The antibody Fv studied here covers a mostly helical surface of HicA, the toxin of a toxin-antitoxin system from Gammaproteobacteria. This surface includes an N-terminal helix with aliphatic and small polar side chains, a short strand, a highly charged second helix and part of the C-terminal region. All structures and changes in binding described below are computed predictions, not experimental observations.

Target sequence: MTKIIYTNVITAFKGAGTSMRCQEAKALLRKLDFELKDGRRGGHKVYTHPHIASFTSGSLNCDHGRNPEIKKPYIKKIIKVLEKYENELVKYLEKRNE

Starting antibody: VH: EVQLVQSGAEVKKPGSSVKVSCKASGGTFRYFAISWVRQAPGQGLEWMGVIIPIFGITNYAQKFQGRVTITADESTSTAYMELSSLRSEDTAVYYCARGAFGPFNLLSWGQGTLVTVSS VL: NFMLTQPHSVSESPGKTVTISCTRSSGSIRYSGVQWYQQRPGSAPTTVIYEDEIRPSGVPDRFSGSIDSSSNSASLTISGLKTEDEADYYCQSYDLYTLTAVFGGGTKLTVL

In silico complex, binder last:
Amino acid sequence: MTKIIYTNVITAFKGAGTSMRCQEAKALLRKLDFELKDGRRGGHKVYTHPHIASFTSGSLNCDHGRNPEIKKPYIKKIIKVLEKYENELVKYLEKRNE
Amino acid sequence: EVQLVQSGAEVKKPGSSVKVSCKASGGTFRYFAISWVRQAPGQGLEWMGVIIPIFGITNYAQKFQGRVTITADESTSTAYMELSSLRSEDTAVYYCARGAFGPFNLLSWGQGTLVTVSS
Amino acid sequence: NFMLTQPHSVSESPGKTVTISCTRSSGSIRYSGVQWYQQRPGSAPTTVIYEDEIRPSGVPDRFSGSIDSSSNSASLTISGLKTEDEADYYCQSYDLYTLTAVFGGGTKLTVL
Repeated sequence: MTKIIYTNVITAFKGAGTSMRCQEAKALLRKLDFELKDGRRGGHKVYTHPHIASFTSGSLNCDHGRNPEIKKPYIKKIIKVLEKYENELVKYLEKRNE
Repeated sequence: EVQLVQSGAEVKKPGSSVKVSCKASGGTFRYFAISWVRQAPGQGLEWMGVIIPIFGITNYAQKFQGRVTITADESTSTAYMELSSLRSEDTAVYYCARGAFGPFNLLSWGQGTLVTVSS
Repeated sequence: NFMLTQPHSVSESPGKTVTISCTRSSGSIRYSGVQWYQQRPGSAPTTVIYEDEIRPSGVPDRFSGSIDSSSNSASLTISGLKTEDEADYYCQSYDLYTLTAVFGGGTKLTVL
């Protein structure tokens, strides 16, 4: 089933609880070929997808410290984006596998 | 913190089967992916297969296809690995390991179960 | 199906830095994550790196991981080597399209 990558990624975000390490969120988004870039301020990050034309961008904030984290409101926003663009992401991943 | 506790060592004859259990504590079991990994004496780690209970999915390495069965019981938070038609080369320590972040990010390991296959 | 190739052994002196390589035979290492496990004699493996570069809680920051897409390889780097770092080290990666995982052959690290 070609949607298993999407399903694994969204399940990891849903299973995160109150926070997730910023490195983990970056790794999950990269599995779907999102690009994560630094914003104008320290912990602010912006993610885009070069192959999903209908998606412009999303944002998150990594706290500061030894193991930066993102908090539940940003995790929920990412989940909403993944749900909104599920069909486009799954179709993209099918083509990537070809 | 998730802990995995495996059943005890077993001595088996060639041609028989073994079933090793892996009980999880901590976390939410249905979100776990449980892999089974074996290590023959003096050898490296070898992935055998995975179960992902929330997806209802199992998958096996080609080498073990037809001989291995991996199952899970969500009510007891326990995964099982059964290996049939045992041979002497199946002598190994068998580990269960939990995929925490993704199914193959094995962040928690069981203590290992020695299975000895001898005549 | 793919293979992961590691050197059979490496050695280095206490306080120095060692790098253990892990080369993937097919499919891009970039599209999957690489895990690194430490196994001391007689013990179960423990995870020192997951998803290329991420350290689990409790793992010292002298352990680091990286990937190089041009050589299709991953590296585990251990700086400030201590005698307790003497162990076998395995890389592992996966393919989410096929739901399979593969371990490298392992590298024995000797700290002399």

Numbering runs sequentially along each chain, and antibody residues are labelled heavy or light. At the start, heavy Tyr31, Phe55 and Pro103 and light Leu96 lie along the target's first helix. Heavy Phe101 and light Tyr50, Glu51, Ile54 and Tyr94 meet the second helix, while light Tyr31 and Tyr97 reach the C-terminal region. Each mutant is built from and compared with the best design so far, called the reference.

## Light Tyr50His

This mutation is expected to hurt. The framework tyrosine hydrogen-bonds to target Arg21 and Glu24 and rests against the glutamate. Histidine only grazes Glu24, probably because it is too short to place a polar group where the hydroxyl sits. The starting design remains the reference.

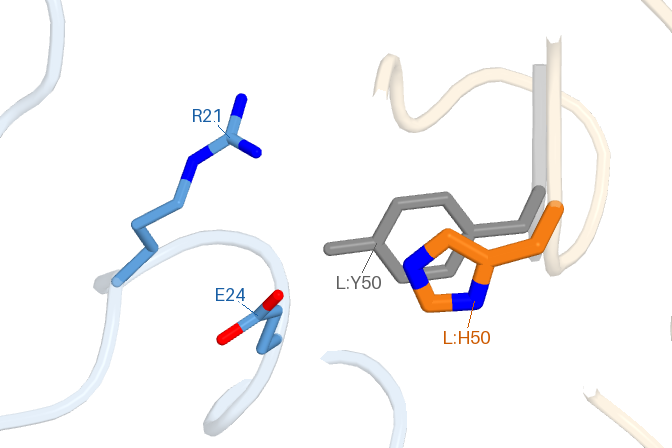
Light Tyr50His, with the old side chain in gray, the new one in orange, and target Arg21 and Glu24 in blue. These views use one predicted model apiece and draw its polar contacts as dashes; the text follows the consensus of the predictions, so the two can differ.

## Heavy Tyr31Val

Predicted binding is essentially unchanged. The CDR-H1 tyrosine leans on target Thr11, whereas valine finds no lasting contact. That packing seems to be worth little in this design, and the tyrosine stays.

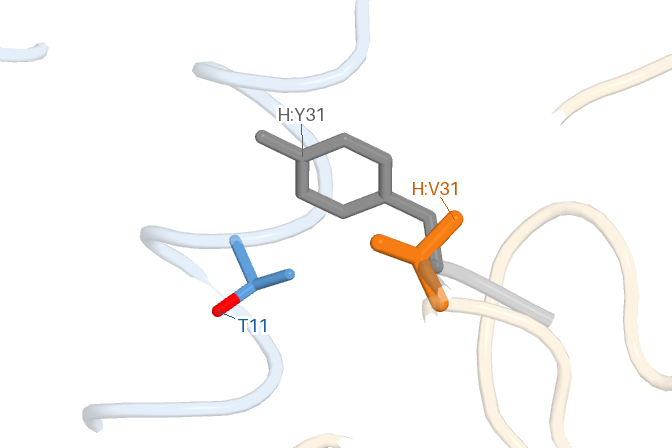
Heavy Tyr31Val beside target Thr11.

## Light Glu51Val

Predicted affinity decreases. In CDR-L2, glutamate touches target Ala27 and forms a salt bridge with Lys31. Valine preserves the Ala27 contact but cannot pair with lysine, so the missing charge is the likely cost.

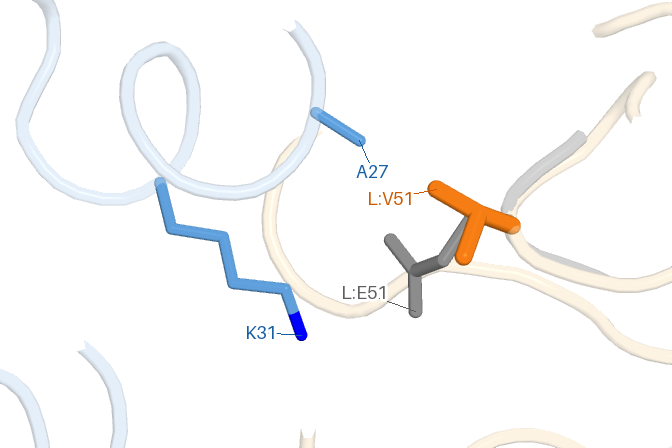
Light Glu51Val with target Ala27 and Lys31.

## Heavy Phe101Asn

The calculation disfavors this mutant. The CDR-H3 phenylalanine lies across target Glu24, Ala27 and Leu28. Asparagine still meets Glu24 and Leu28 and adds a hydrogen bond to the Glu24 backbone, but it leaves Ala27, and heavy Phe55 parts from target Ile4. Here the new bond apparently does not repay the lost packing.

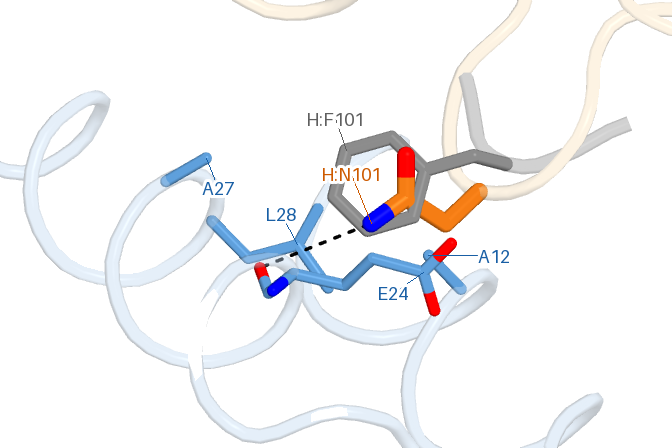
Heavy Phe101Asn with target Ala12, Glu24, Ala27 and Leu28.

## Heavy Phe55Met

This mutant is predicted to bind more tightly and becomes the reference. The CDR-H2 phenylalanine covers target Ile4, Thr7 and Asn8, and methionine retains Thr7 and Asn8. Elsewhere, heavy Tyr31 gains target Lys14 and Gly15, while light Tyr97 loses its hydrogen bond to the backbone of target Leu93. Methionine adds no contact itself, but its flexibility may let the neighboring loop settle against the helix.

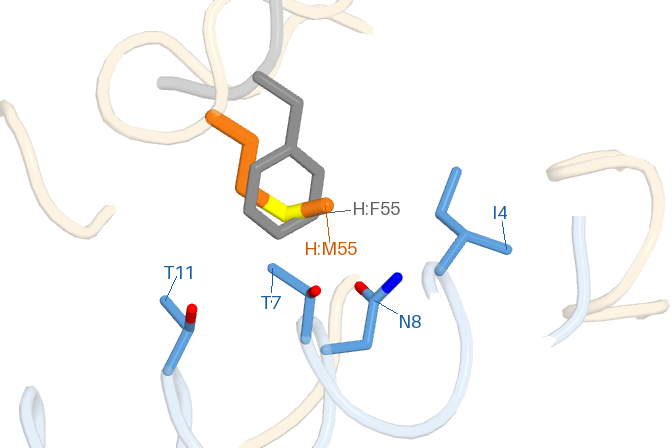
Heavy Phe55Met with target Ile4, Thr7, Asn8 and Thr11.

## Heavy Phe101Arg + light Leu96Tyr

Predicted binding is greatly reduced. The arginine touches target Ala16 and Met20, hydrogen-bonds to the Ser19 backbone and forms a salt bridge with Glu24. In CDR-L3, tyrosine keeps the leucine's current contact with target Lys31 and adds Ile5 and Asn8.

These attractive-looking contacts do not explain the result. Burying a charge or crowding the interface could be responsible, but neither mutation is tested alone, and both are discarded.

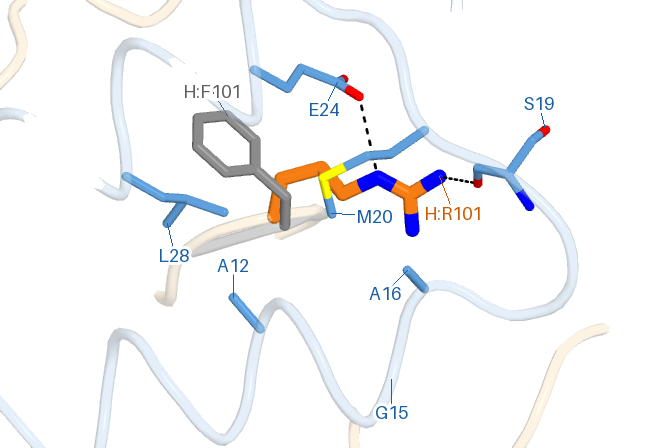
Heavy Phe101Arg among target residues including Ala16, Ser19, Met20 and Glu24.

## Light Gly33Ser

The mutant is predicted to bind more weakly. The CDR-L1 glycine just brushes target Lys31, and serine has no stable partner on the target. Light Leu99 also loses target Ile4, which suggests an indirect effect on how the loops sit.

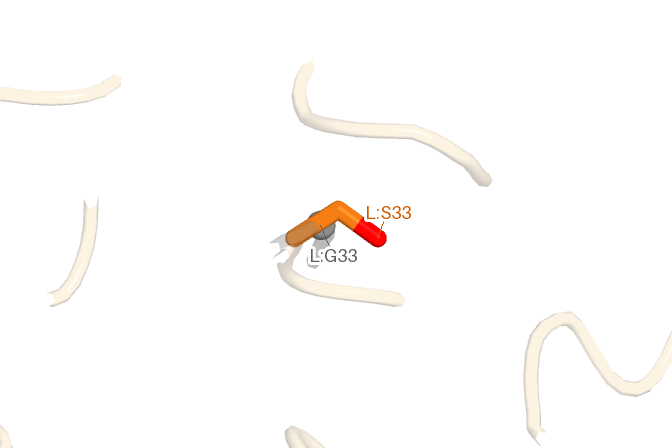
Light Gly33Ser, with no target residue near enough to be drawn.

## Heavy Pro103Phe + light Tyr97Arg

Predicted affinity increases, and both mutations enter the reference. In CDR-H3, proline touches only target Asn8, whereas phenylalanine spreads over Thr7, Asn8 and Thr11 and hydrogen-bonds to Asn8 through its backbone. Replacing proline frees a backbone NH, and the broad ring plausibly suits a helix face of small side chains.

In CDR-L3, arginine keeps the tyrosine's contact with target Ile5 but gives up Thr2, Asn97 and a hydrogen bond to Arg96. It instead bonds to the Leu93 backbone and forms a salt bridge with Glu98, despite the nearby positive charge of Arg96. Light Tyr50 meanwhile loses its bond to target Arg21. The net gain cannot be assigned to either mutation alone.

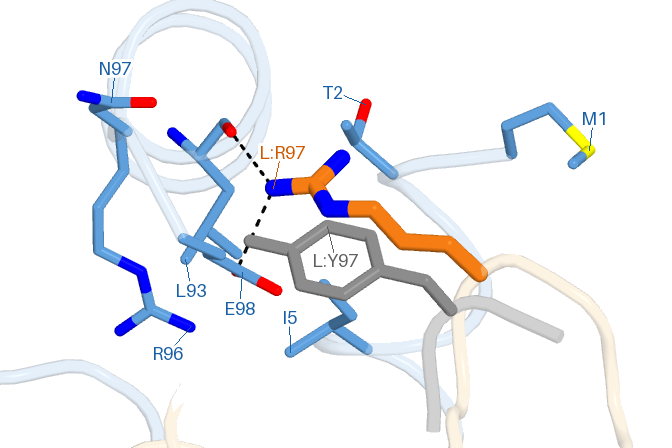
Light Tyr97Arg among target residues including Ile5, Leu93, Arg96 and Glu98.

## Light Gly33Ser on the updated reference

This time the mutation is favored by the calculation, and it is carried forward. Serine, like glycine, only skims target Lys31, but light Glu51 now rests on target Ala27. The benefit may therefore be indirect. The same substitution can have opposite predicted effects once other positions have changed.

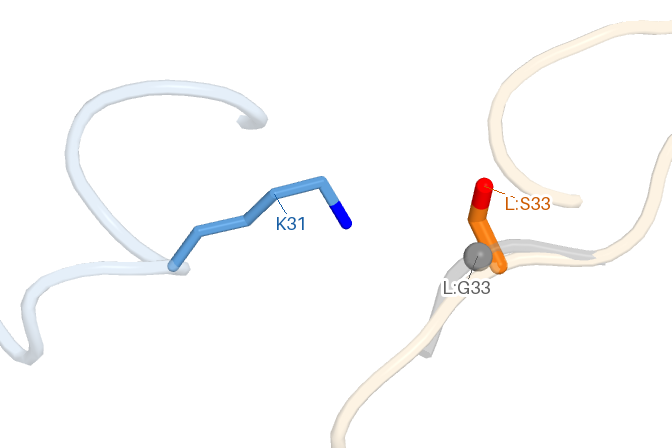
Light Gly33Ser near target Lys31.

## Heavy Ile54Leu + heavy Phe103Val

Together, these mutations are expected to hurt. Leucine in CDR-H2 makes firmer contact with target Thr11 than isoleucine does. Valine keeps the packing and backbone hydrogen bond with target Asn8, but loses the ring's reach to Ile4, Thr7 and Thr11. Heavy Tyr31 also leaves Thr11. Reduced coverage of the helix is a plausible cause, although the leucine may contribute.

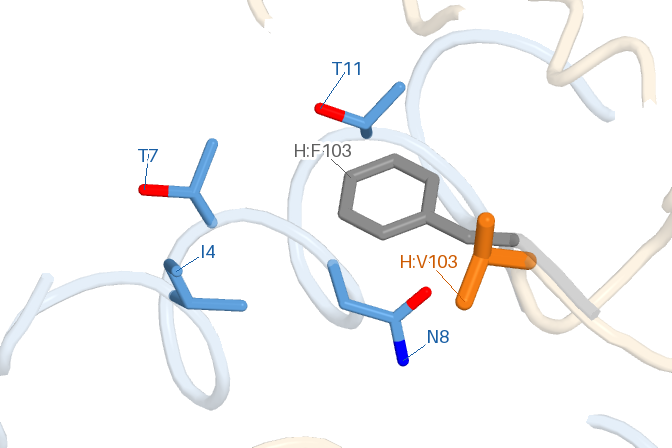
Heavy Phe103Val with target Ile4, Thr7, Asn8 and Thr11.

## Light Ser33Pro

Predicted affinity decreases sharply. Both residues make only marginal contact with target Lys31, but with proline, light Tyr31 loses target Arg96 and light Glu51 loses target Ala27. Proline restricts the backbone and may distort CDR-L1 enough to displace its neighbors.

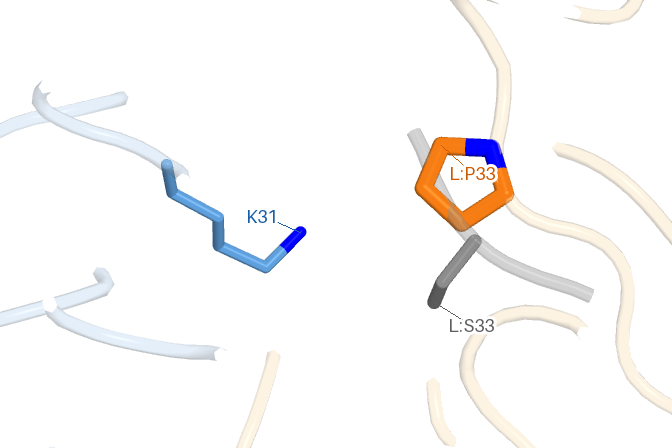
Light Ser33Pro near target Lys31.

## Light Tyr31Phe

The calculation shows no clear preference, so tyrosine is retained. Either ring at this CDR-L1 position lies against target Arg96, and phenylalanine also touches Glu98. The hydroxyl appears dispensable.

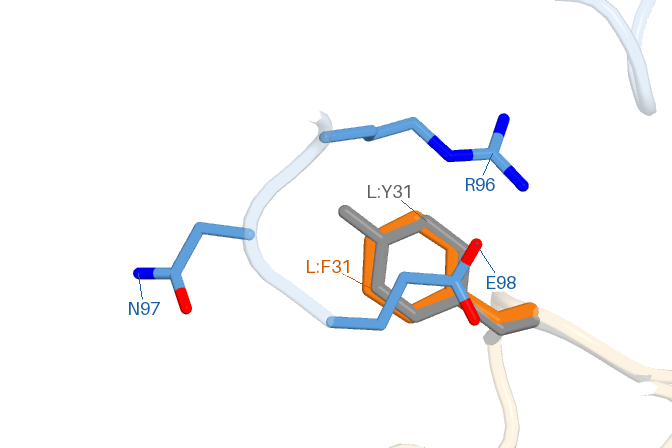
Light Tyr31Phe with target Arg96, Asn97 and Glu98.

## Light Ile54His

This mutant is predicted to bind far more weakly. The CDR-L2 isoleucine sits against target Gln23 and Glu24, while histidine holds only Gln23. Other light-chain contacts with target Ile5, Ala27 and Arg96 disappear too. A branched aliphatic group may fit the carbon portions of these polar side chains better than a flat, polar ring does.

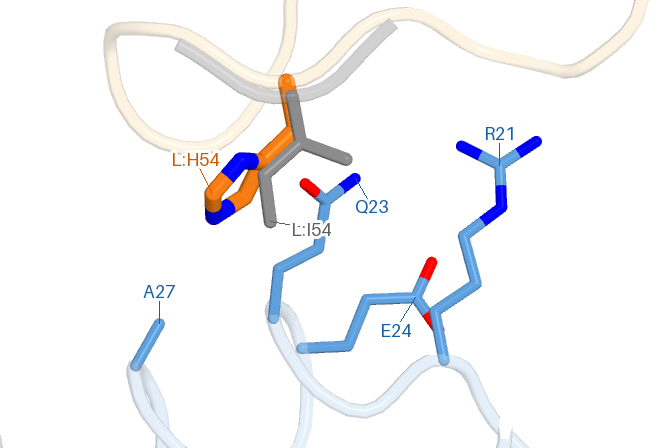
Light Ile54His with target Arg21, Gln23, Glu24 and Ala27.

## Heavy Phe101Pro

Predicted binding stays about the same, and the reference stands. By now the phenylalanine contacts target Met20 and Glu24, and proline keeps only Glu24. Tolerance of such a different residue suggests that the ring contributes little in this setting.

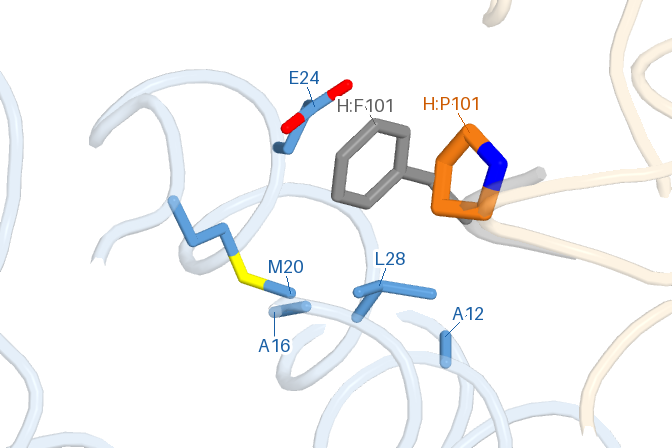
Heavy Phe101Pro among target residues including Met20, Glu24 and Leu28.

## Light Ile54Tyr

The calculation strongly disfavors tyrosine here. Like histidine, it keeps target Gln23 and loses Glu24. Light Tyr94 also loses its hydrogen bond to target Lys31, and light-chain contacts with target Ala27 and Arg96 lapse. Similar results from different rings point to a need for a compact shape.

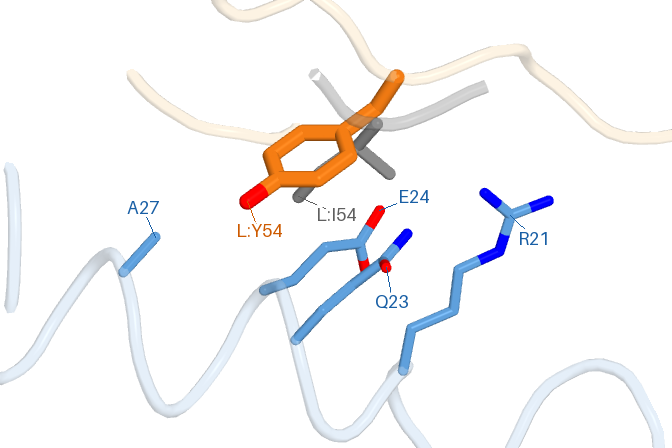
Light Ile54Tyr with target Arg21, Gln23, Glu24 and Ala27.

## Heavy Tyr31Glu + heavy Ile54Leu

Predicted binding is reduced. The tyrosine now spans target Thr11, Lys14 and Gly15, whereas glutamate scarcely reaches Gly15 and forms no salt bridge with Lys14. Leucine, like isoleucine, only grazes Thr11, and heavy Phe103 loses its contact there. Removing the tyrosine's packing may be the cost, but heavy Ile54Leu occurs in both this pair and an earlier disfavored one, so it cannot be cleared.

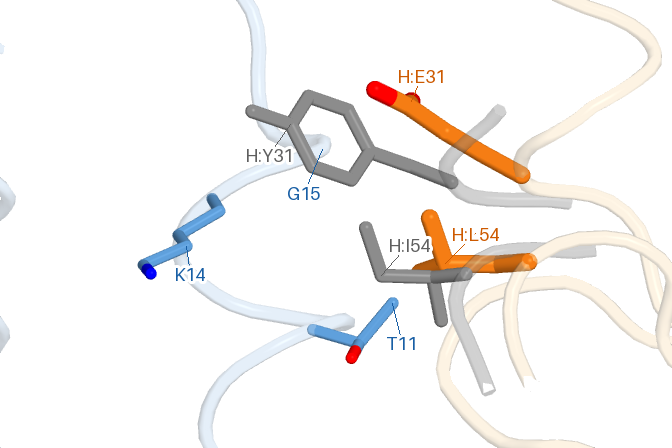
Heavy Tyr31Glu + heavy Ile54Leu with target Thr11, Lys14 and Gly15.

## Light Ile54Tyr + light Arg55Met

Predicted affinity decreases with this CDR-L2 pair. Tyrosine again loses target Glu24, and light-chain contacts with target Ile5, Ala27 and Arg96 go as well. Methionine preserves the arginine's hydrogen bond to target Arg21, which uses the antibody backbone. The penalty is smaller than for tyrosine alone, though the contacts do not clearly show why.

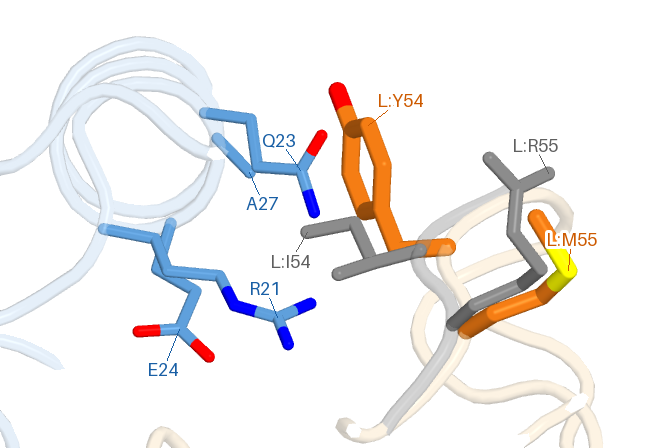
Light Ile54Tyr + light Arg55Met with target Arg21, Gln23, Glu24 and Ala27.

## Heavy Phe101Asn on the updated reference

Predicted binding is effectively unchanged, and the mutation is not adopted. Asparagine keeps target Glu24 and loses Met20, just as proline does. Its earlier penalty may be absent because the phenylalanine it replaces no longer lies on target Ala27 and Leu28.

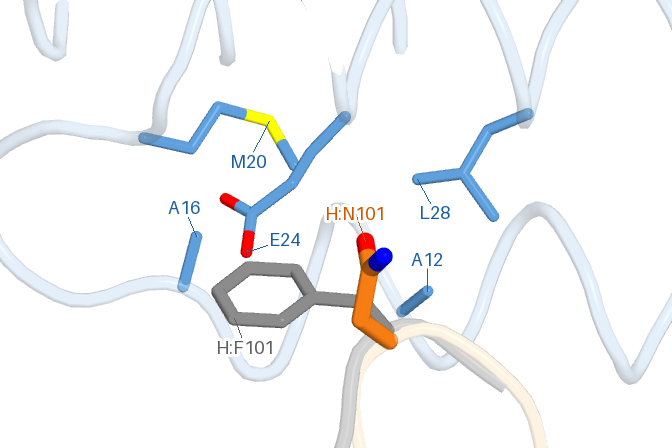
Heavy Phe101Asn among target residues including Met20, Glu24 and Leu28.

## The resulting design

The best design combines heavy Phe55Met + heavy Pro103Phe + light Gly33Ser + light Tyr97Arg. It is predicted to bind far more tightly than the starting antibody, and its interface is modelled with confidence.

Final antibody: VH: EVQLVQSGAEVKKPGSSVKVSCKASGGTFRYFAISWVRQAPGQGLEWMGVIIPIMGITNYAQKFQGRVTITADESTSTAYMELSSLRSEDTAVYYCARGAFGFFNLLSWGQGTLVTVSS VL: NFMLTQPHSVSESPGKTVTISCTRSSGSIRYSSVQWYQQRPGSAPTTVIYEDEIRPSGVPDRFSGSIDSSSNSASLTISGLKTEDEADYYCQSYDLRTLTAVFGGGTKLTVL

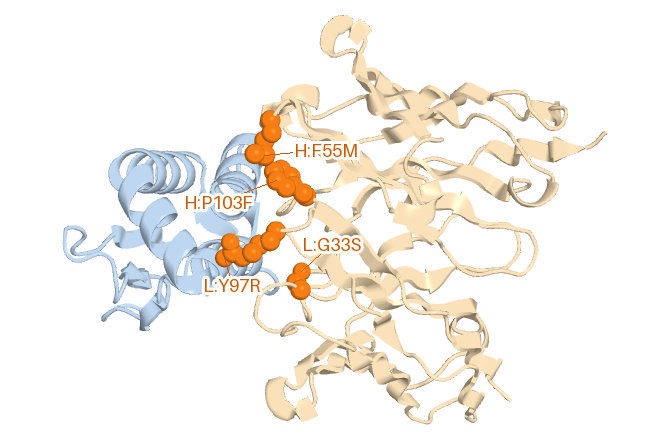
The final complex, with the target in pale blue, the antibody in pale orange and the side chains that differ from the start as orange spheres.

On the target's first helix, the predictions favor broad, uncharged packing. Flexible methionine at heavy 55 meets target Ile4 and Thr7, and phenylalanine at heavy 103 covers Ile4, Thr7, Asn8 and Thr11, with a backbone hydrogen bond to Asn8. That phenylalanine is favored jointly with light Arg97, which touches target Ile5 and bonds to the Leu93 backbone, although its salt bridge to Glu98 does not persist. Heavy Tyr31 extends the coverage, but valine is tolerated there in the starting design.

On the second helix, the predictions favor matched polar groups and a close fit: light Tyr50 to hydrogen-bond with target Glu24, acidic light Glu51 to pair with target Lys31, and compact, aliphatic light Ile54 against target Gln23 and Glu24. Serine at light 33 is favored only once heavy Phe103 and light Arg97 are present. In the final setting, light 31 accepts phenylalanine and heavy 101 accepts proline or asparagine.

The changes most clearly worth avoiding, by these predictions, are aromatic rings at light 54, proline at light 33 and the pair heavy Phe101Arg + light Leu96Tyr, followed by shortening light Tyr50 or removing the charge of light Glu51.